A phenylalanine on one of the target's helices lies at the middle of this site, among other hydrophobic side chains, with a tyrosine and a flexible-looking amino-terminal loop farther out. The target is a CZB domain-containing protein from Aliarcobacter butzleri, and the binder is a helical miniprotein of 67 residues.

Target sequence: STIDDCKSCNVGKWMISCENNNEIFVKNEKWKLLKQTHKDVHQKMQEYITQNANKIENKILRQIASQIEDATMKFFDSLNDILYLESKNKK

Starting binder: MVPPEVREEMDRKLEESAEDSDETVLKLALEFFDEYLMPDGDGAVYRDAVSEFFRFLRRFIVRLRRR

Computed backbone of the complex, before any changes:
Amino acid sequence: STIDDCKSCNVGKWMISCENNNEIFVKNEKWKLLKQTHKDVHQKMQEYITQNANKIENKILRQIASQIEDATMKFFDSLNDILYLESKNKK
Amino acid sequence: MVPPEVREEMDRKLEESAEDSDETVLKLALEFFDEYLMPDGDGAVYRDAVSEFFRFLRRFIVRLRRR
Repeated sequence: STIDDCKSCNVGKWMISCENNNEIFVKNEKWKLLKQTHKDVHQKMQEYITQNANKIENKILRQIASQIEDATMKFFDSLNDILYLESKNKK
Repeated sequence: MVPPEVREEMDRKLEESAEDSDETVLKLALEFFDEYLMPDGDGAVYRDAVSEFFRFLRRFIVRLRRR
């Protein structure tokens, strides 16, 4: 099982739509950061799934889980930055 | 405004899941994330969904520490 099948998410679809529509904020450096942090969240969740299946010790699993939380926080910070720019542009 | 029923269902599934079903729990979190995290939608719904996601993730981590 992989998290990759779950990556066809609304955020991913929204990002593709923004790029297809040539939205001004996709040229901002924060857009590149958003794409990276989104990818990081999925990669860390996959890392957890893989290591749990390999029966890695619980201490390491807890460390990976903390990294998922951190990656998610950075993702939402990046997303909020873009949504702020979007609101200023369109209104 | 994640409906209370959705929160209660997720809480119940987390409590019911065995430790070897961590993939299922994380997939549930992502499915909730997908359904309610709408970047081009209502801002109140978005902020509520973010809060609910972190709440769920925190509970998952607490469960791991009990192992």

All structures and binding effects described here come from computer prediction, not from experiment. Each mutant is made from the best design so far and compared with it.

## Glu23Asp

The binder's Glu23 rests against target Ile49. Does Glu23Asp sacrifice predicted binding strength? No, strength is about the same. The shorter acid still reaches Ile49, and binder Glu19 gains a backbone hydrogen bond to target Asn52. The extra carbon of glutamate seems to matter little, and the starting design stays.

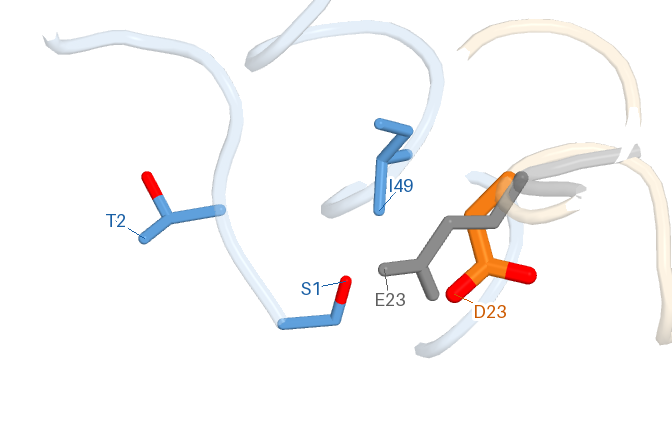
Glu23Asp near target Ser1, Thr2 and Ile49, with the old side chain gray, the new one orange and target residues blue. Each close-up shows one of several predicted models, with close polar atoms joined by dashes; only those that persist from model to model count as bonds in the text.

## Leu64Phe/Arg67Gln

Binder Leu64 lies against target Tyr48 and Arg62, while Arg67 only grazes target Tyr48 and Asn58. Does Leu64Phe/Arg67Gln weaken the interaction? Yes, the modelled interaction is weaker, and the pair is dropped. The mutant has no reliable placement on the target, so its contacts cannot be read. A ring may be too bulky at 64, but either replacement could be responsible.

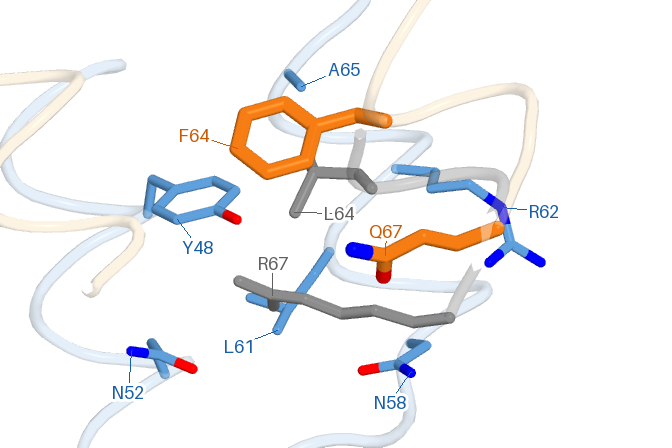
Leu64Phe/Arg67Gln with target Tyr48, Asn58, Leu61 and Arg62.

## Val50Ile/Phe54Thr

Binder Val50 touches the central phenylalanine, target Phe76, and binder Phe54 covers target Thr72, Met73 and Phe76. What does Val50Ile/Phe54Thr do to binding? It is predicted to become stronger, and both replacements are carried forward. Ile50 stays on Phe76, while Thr54 touches only Met73. A slightly larger side chain beside a smaller one may fit around Phe76 better, though neither can be credited alone.

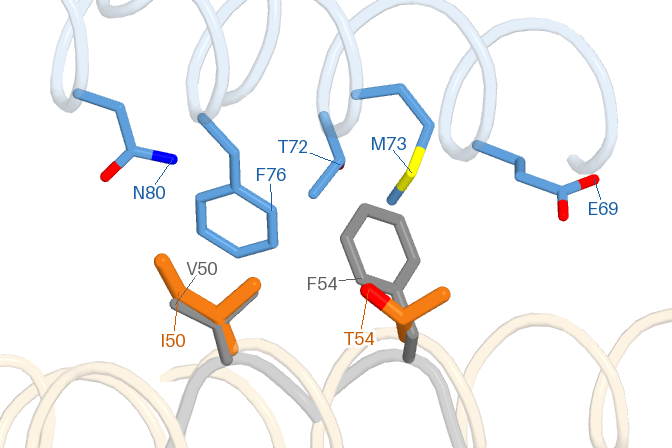
Val50Ile/Phe54Thr with target Thr72, Met73 and Phe76.

## Ala29Leu

Binder Ala29 has no lasting contact with the target. Does Ala29Leu cost binding strength? No, predicted strength improves, and Leu29 is kept. The leucine makes no steady contact either, but its neighbours shift. Binder Leu26 gains target Met45 and Ile68, and Lys27 gains target Ile49, while Asp22 loses its hold on target Tyr48 and Leu30 leaves target Ile3. The effect is probably indirect, through the way the binder's second helix sits.

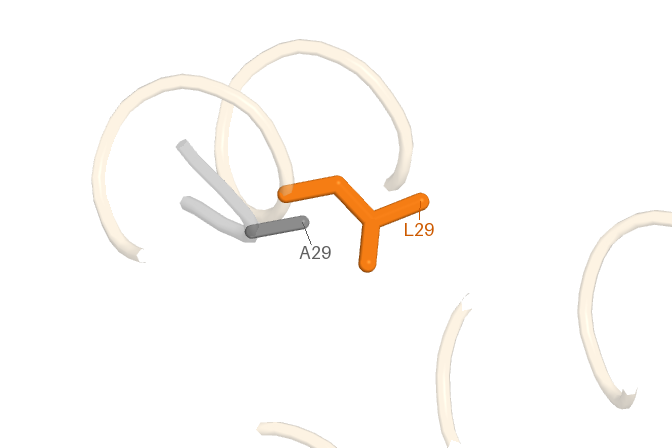
Ala29Leu, with no target residue close enough to be drawn.

## Asp22His/Asp34Glu

Binder Asp22 now just brushes target Tyr48. Binder Asp34 touches target Cys9, hydrogen-bonds to His42 and shares a backbone hydrogen bond with Asn10. Does Asp22His/Asp34Glu weaken the interaction? Yes, it is predicted to be far weaker, and the mutant is discarded. His22 contacts and hydrogen-bonds to Tyr48, and Glu34 keeps Cys9 and His42, but the bond to Asn10 disappears and binder Leu26 leaves target Met45. The longer acid may unseat the backbone, although His22 could share the blame.

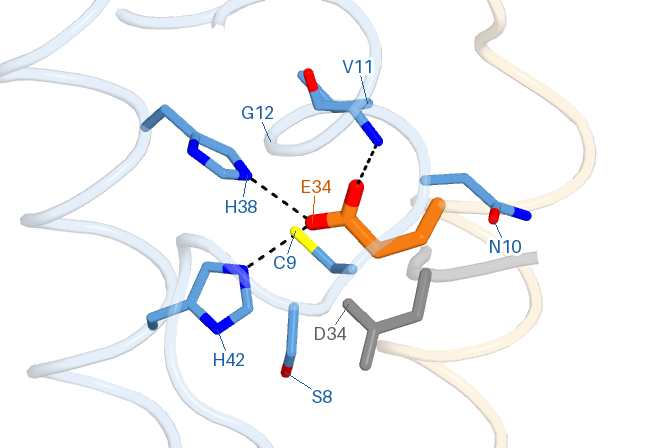
Asp34Glu with target Cys9, Asn10, Val11 and His42.

## Leu30Tyr

Binder Leu30 touches target Met45. How does Leu30Tyr affect binding? Computed binding becomes stronger, and Tyr30 joins the best design so far. The ring keeps Met45, adds target Ile3, Asp4 and His42, and hydrogen-bonds to Asp4. Binder Lys27 gains a hydrogen bond to target Ser1. Binder Asp34 loses its bond to His42, changes how it bonds to Asn10 and ends up near the like charge of Asp4. A large aromatic side chain probably helps by spanning the gap between the target's helix and its amino-terminal loop.

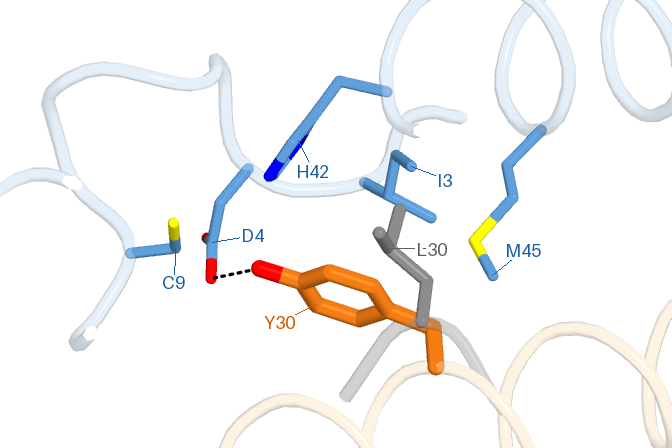
Leu30Tyr with target Ile3, Asp4, His42 and Met45.

## Leu57Tyr/Ile61Val

Binder Leu57 sits on target Ile68 and Glu69, and binder Ile61 on target Ala65 and Glu69. Does Leu57Tyr/Ile61Val sacrifice binding strength? Yes, a great deal in the prediction, so neither is kept. Tyr57 retains both partners and hydrogen-bonds to the backbone of target Ala65, but Val61 has no steady contact. Binder Leu26 also loses target Ile68, and Tyr30 loses target Ile3. The ring may wedge the helices apart, or valine may be too short; the pair cannot tell us which.

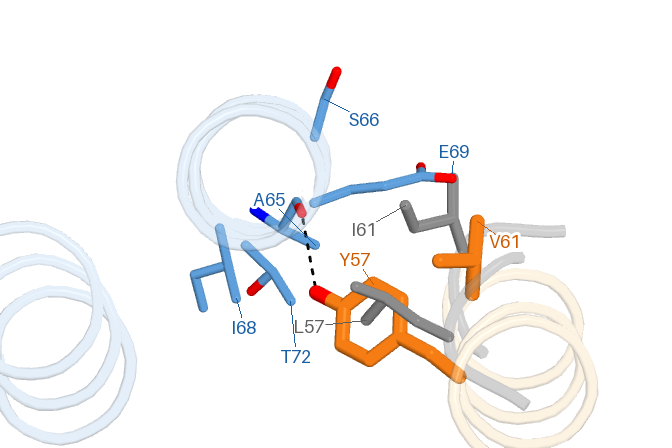
Leu57Tyr/Ile61Val with target Ala65, Ile68 and Glu69.

## Phe33Leu

Binder Phe33 meets target Val41, Phe75 and Phe76. Does Phe33Leu weaken the interaction? No, the modelled interaction tightens, and Leu33 is carried forward. Leucine touches only Phe76, so the contacts do not explain the gain. One possibility is that the ring was crowded among the target's own aromatic residues.

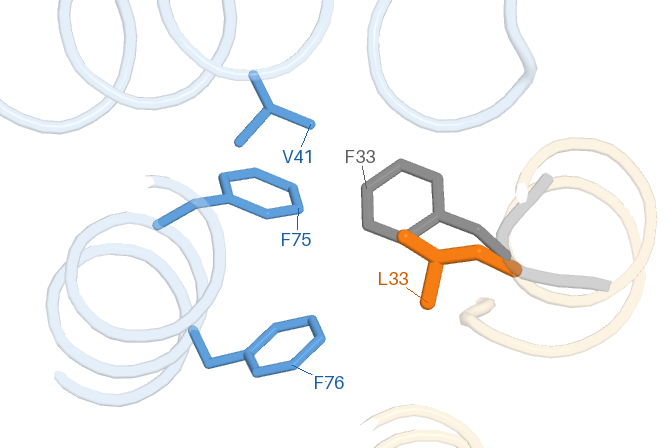
Phe33Leu with target Val41, Phe75 and Phe76.

## Leu37Ile

Leu37, in a binder loop, lies against target Phe75, Phe76 and Leu79. What consequence does Leu37Ile have for binding? Essentially none is predicted, and leucine stays. Ile37 keeps only Phe76, and binder Pro39, Tyr46 and Phe53 each lose some packing. Staying hydrophobic and on Phe76 may be enough here.

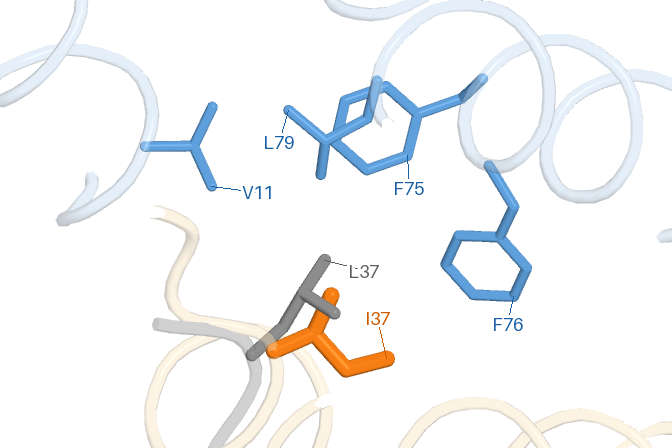
Leu37Ile with target Phe75, Phe76 and Leu79.

## Lys27Arg

Binder Lys27 hydrogen-bonds to target Ser1 and leans on Ile49. Does Lys27Arg give up binding strength? No, computed strength is preserved, and with no gain Lys27 remains. Arginine keeps Ile49, but neither it nor binder Glu23 bonds to Ser1. Binder Tyr30 trades target Asp4 for Thr2, bonding to its backbone. The target's amino-terminal loop seems to offer interchangeable partners.

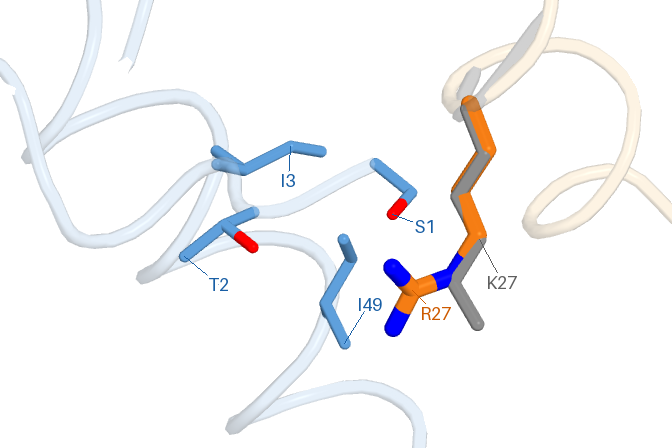
Lys27Arg with target Ser1, Thr2 and Ile49.

## Arg58Gln

Binder Arg58 forms a salt bridge with target Glu69. Does Arg58Gln weaken the interaction? No, the predicted interaction is essentially unaffected, and the design keeps arginine. Gln58 hardly reaches Glu69. Salt bridges open to water often contribute little, since water solvates both charges well, and that may be the case here.

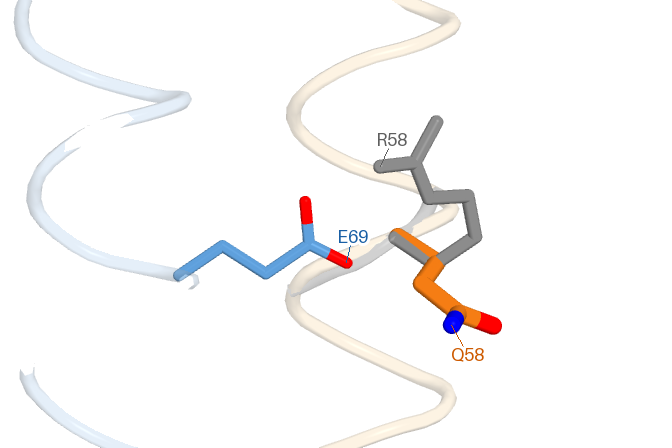
Arg58Gln with target Glu69.

## Phe60Trp

Binder Phe60 rests on target Tyr48. What does Phe60Trp mean for binding? It is modelled as about unchanged, so Phe60 stays. The larger ring adds target Ala65 and Ile68, and there are small gains along the binder's second helix. However, binder Phe53 loses target Met45 and Leu64 loses target Arg62, so gains and losses may cancel.

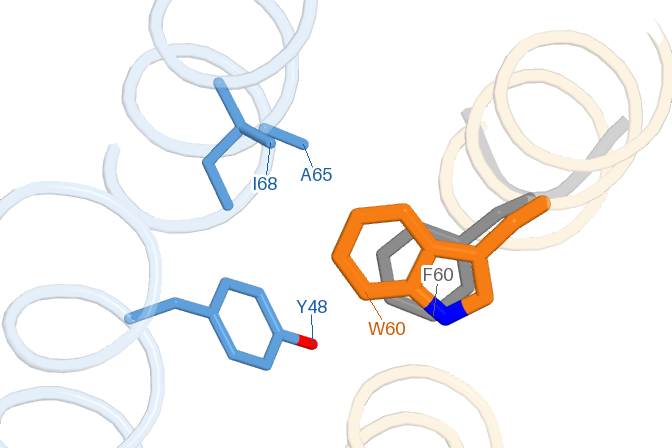
Phe60Trp with target Tyr48, Ala65 and Ile68.

## Leu64Asp

Binder Leu64 still lies against target Tyr48 and Arg62. Does Leu64Asp sacrifice binding strength? Yes, predicted strength falls sharply, and the replacement is rejected. Asp64 touches Arg62 without forming a salt bridge and loses Tyr48. The binder's hydrogen bonds to target Ser1 and Asp4 also vanish. A short, charged group is probably a poor cover for the tyrosine ring. Together with the earlier mutant containing Phe64, this suggests that a medium-sized aliphatic side chain suits the position.

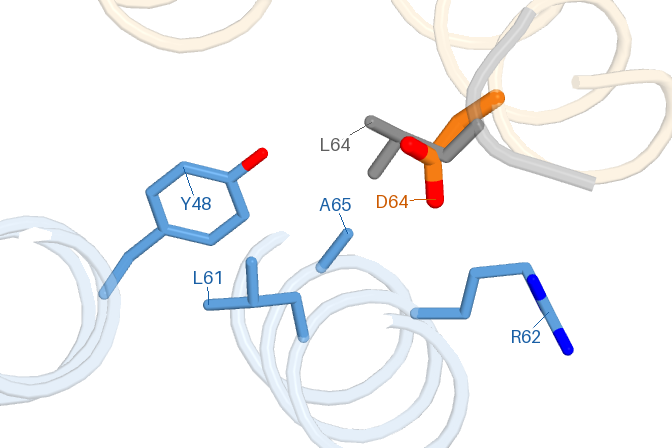
Leu64Asp with target Tyr48, Leu61 and Arg62.

## Ile61Gln

Binder Ile61 contacts target Ala65 and Glu69. Does Ile61Gln loosen the interaction? No, the computed interaction is about the same, and isoleucine is retained. Gln61 keeps Ala65 and hydrogen-bonds to Glu69, while binder Phe60 also reaches target Ala65. The position appears to accept a polar side chain long enough to reach the target, which the earlier valine did not steadily do.

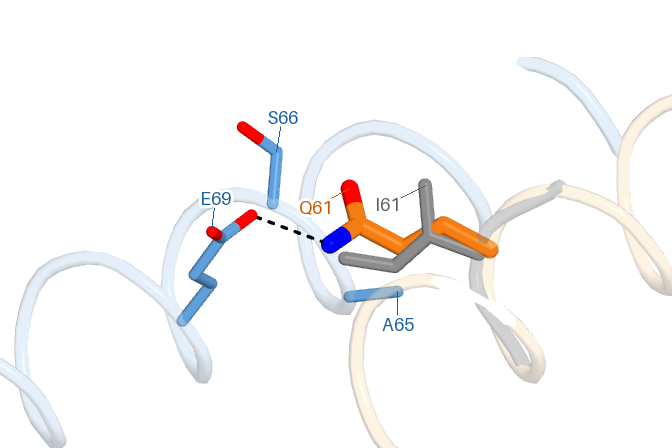
Ile61Gln with target Ala65, Ser66 and Glu69.

## Asp22Met

Binder Asp22 makes only glancing contact with target Tyr48. What effect does Asp22Met have on binding? It is predicted to become weaker, so Asp22 stays. Methionine gets no better hold on Tyr48, while binder Glu23 loses its bond to target Ser1 and Tyr46 loses packing against target Asn80. The local contacts offer no clear cause. Both mutants that remove Asp22 fare worse, so it may support the binder's own structure.

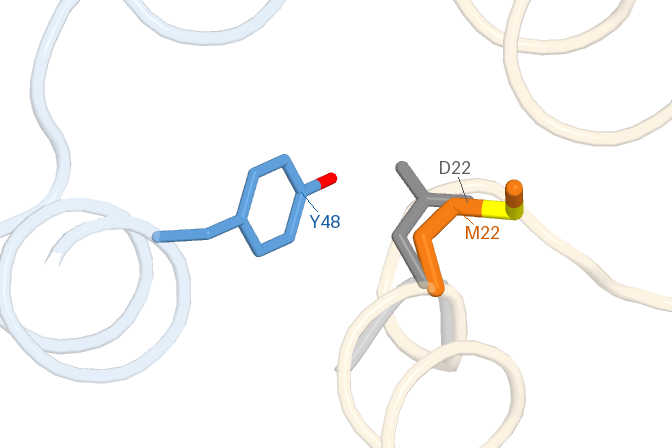
Asp22Met with target Tyr48.

## Ile50Phe

Binder Ile50 sits against target Phe76. Does Ile50Phe sacrifice binding strength? Yes, the predicted loss is large, and Ile50 is kept. Phe50 touches both Phe76 and target Met73, and binder Asp22 regains a hydrogen bond to target Tyr48, but Tyr30 loses target Asp4. Space beside Phe76 probably allows valine or isoleucine, whereas a ring shifts the whole binder.

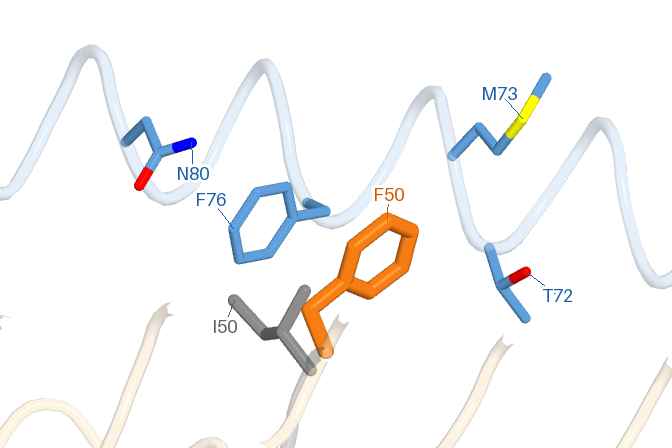
Ile50Phe with target Thr72, Met73 and Phe76.

## Tyr30Trp

Binder Tyr30 contacts target Ile3, Asp4, His42 and Met45, with a hydrogen bond to Asp4. Does Tyr30Trp weaken the interaction? No, the modelled interaction barely changes, and tyrosine stays. Trp30 keeps Ile3, His42 and Met45 and hydrogen-bonds to target Thr2 instead. Binder Asp34 also bonds to Thr2, while the bonds to target Ser1 are lost. Either large ring seems able to span this gap.

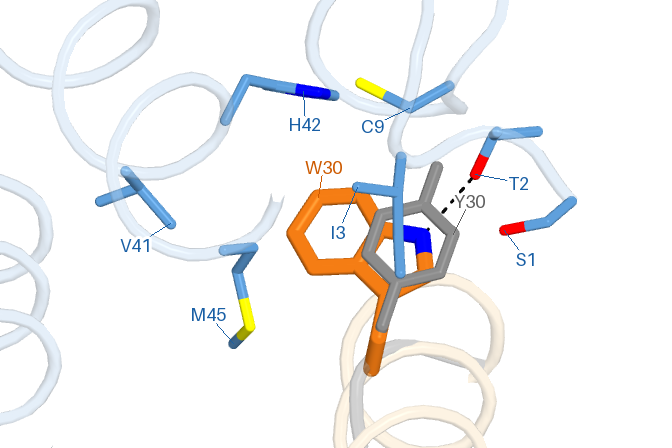
Tyr30Trp with target Thr2, Ile3, His42 and Met45.

## What this target wants

The best design overall carries Ala29Leu/Leu30Tyr/Phe33Leu/Val50Ile/Phe54Thr. It is predicted to bind far better than the starting design, with a confidently modelled interface.

Final binder: MVPPEVREEMDRKLEESAEDSDETVLKLLYEFLDEYLMPDGDGAVYRDAISEFTRFLRRFIVRLRRR

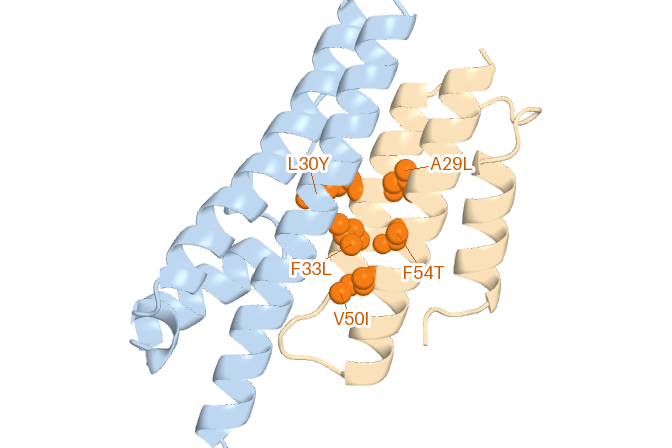
The final complex, with the target pale blue, the binder pale orange and side chains that differ from the start as orange spheres.

The predictions favor a closely fitted hydrophobic centre around target Phe76: leucine at binder position 33, leucine or isoleucine at 37, and isoleucine at 50 paired with threonine at 54. Binder Phe53 and Tyr46 complete this patch, though neither was varied. Extra rings at 33 or 50 are disfavored, even though they touch more of the target.

Aromatic bulk is favored at binder position 30, where tyrosine or tryptophan links target His42 and Met45 to the amino-terminal loop. Leucine at 29 appears to help from behind the interface. At the other end, the predictions favor covering target Tyr48 with Leu64 and an aromatic residue at 60, and avoiding an acid at 64.

They also favor keeping binder Asp22 and, less certainly because these were changed only in pairs, Asp34 and Leu57. Binder positions 23, 27, 58 and 61 tolerate the polar replacements tried, with no predicted gain. Across this site, fit appears to count for more than any single hydrogen bond or salt bridge.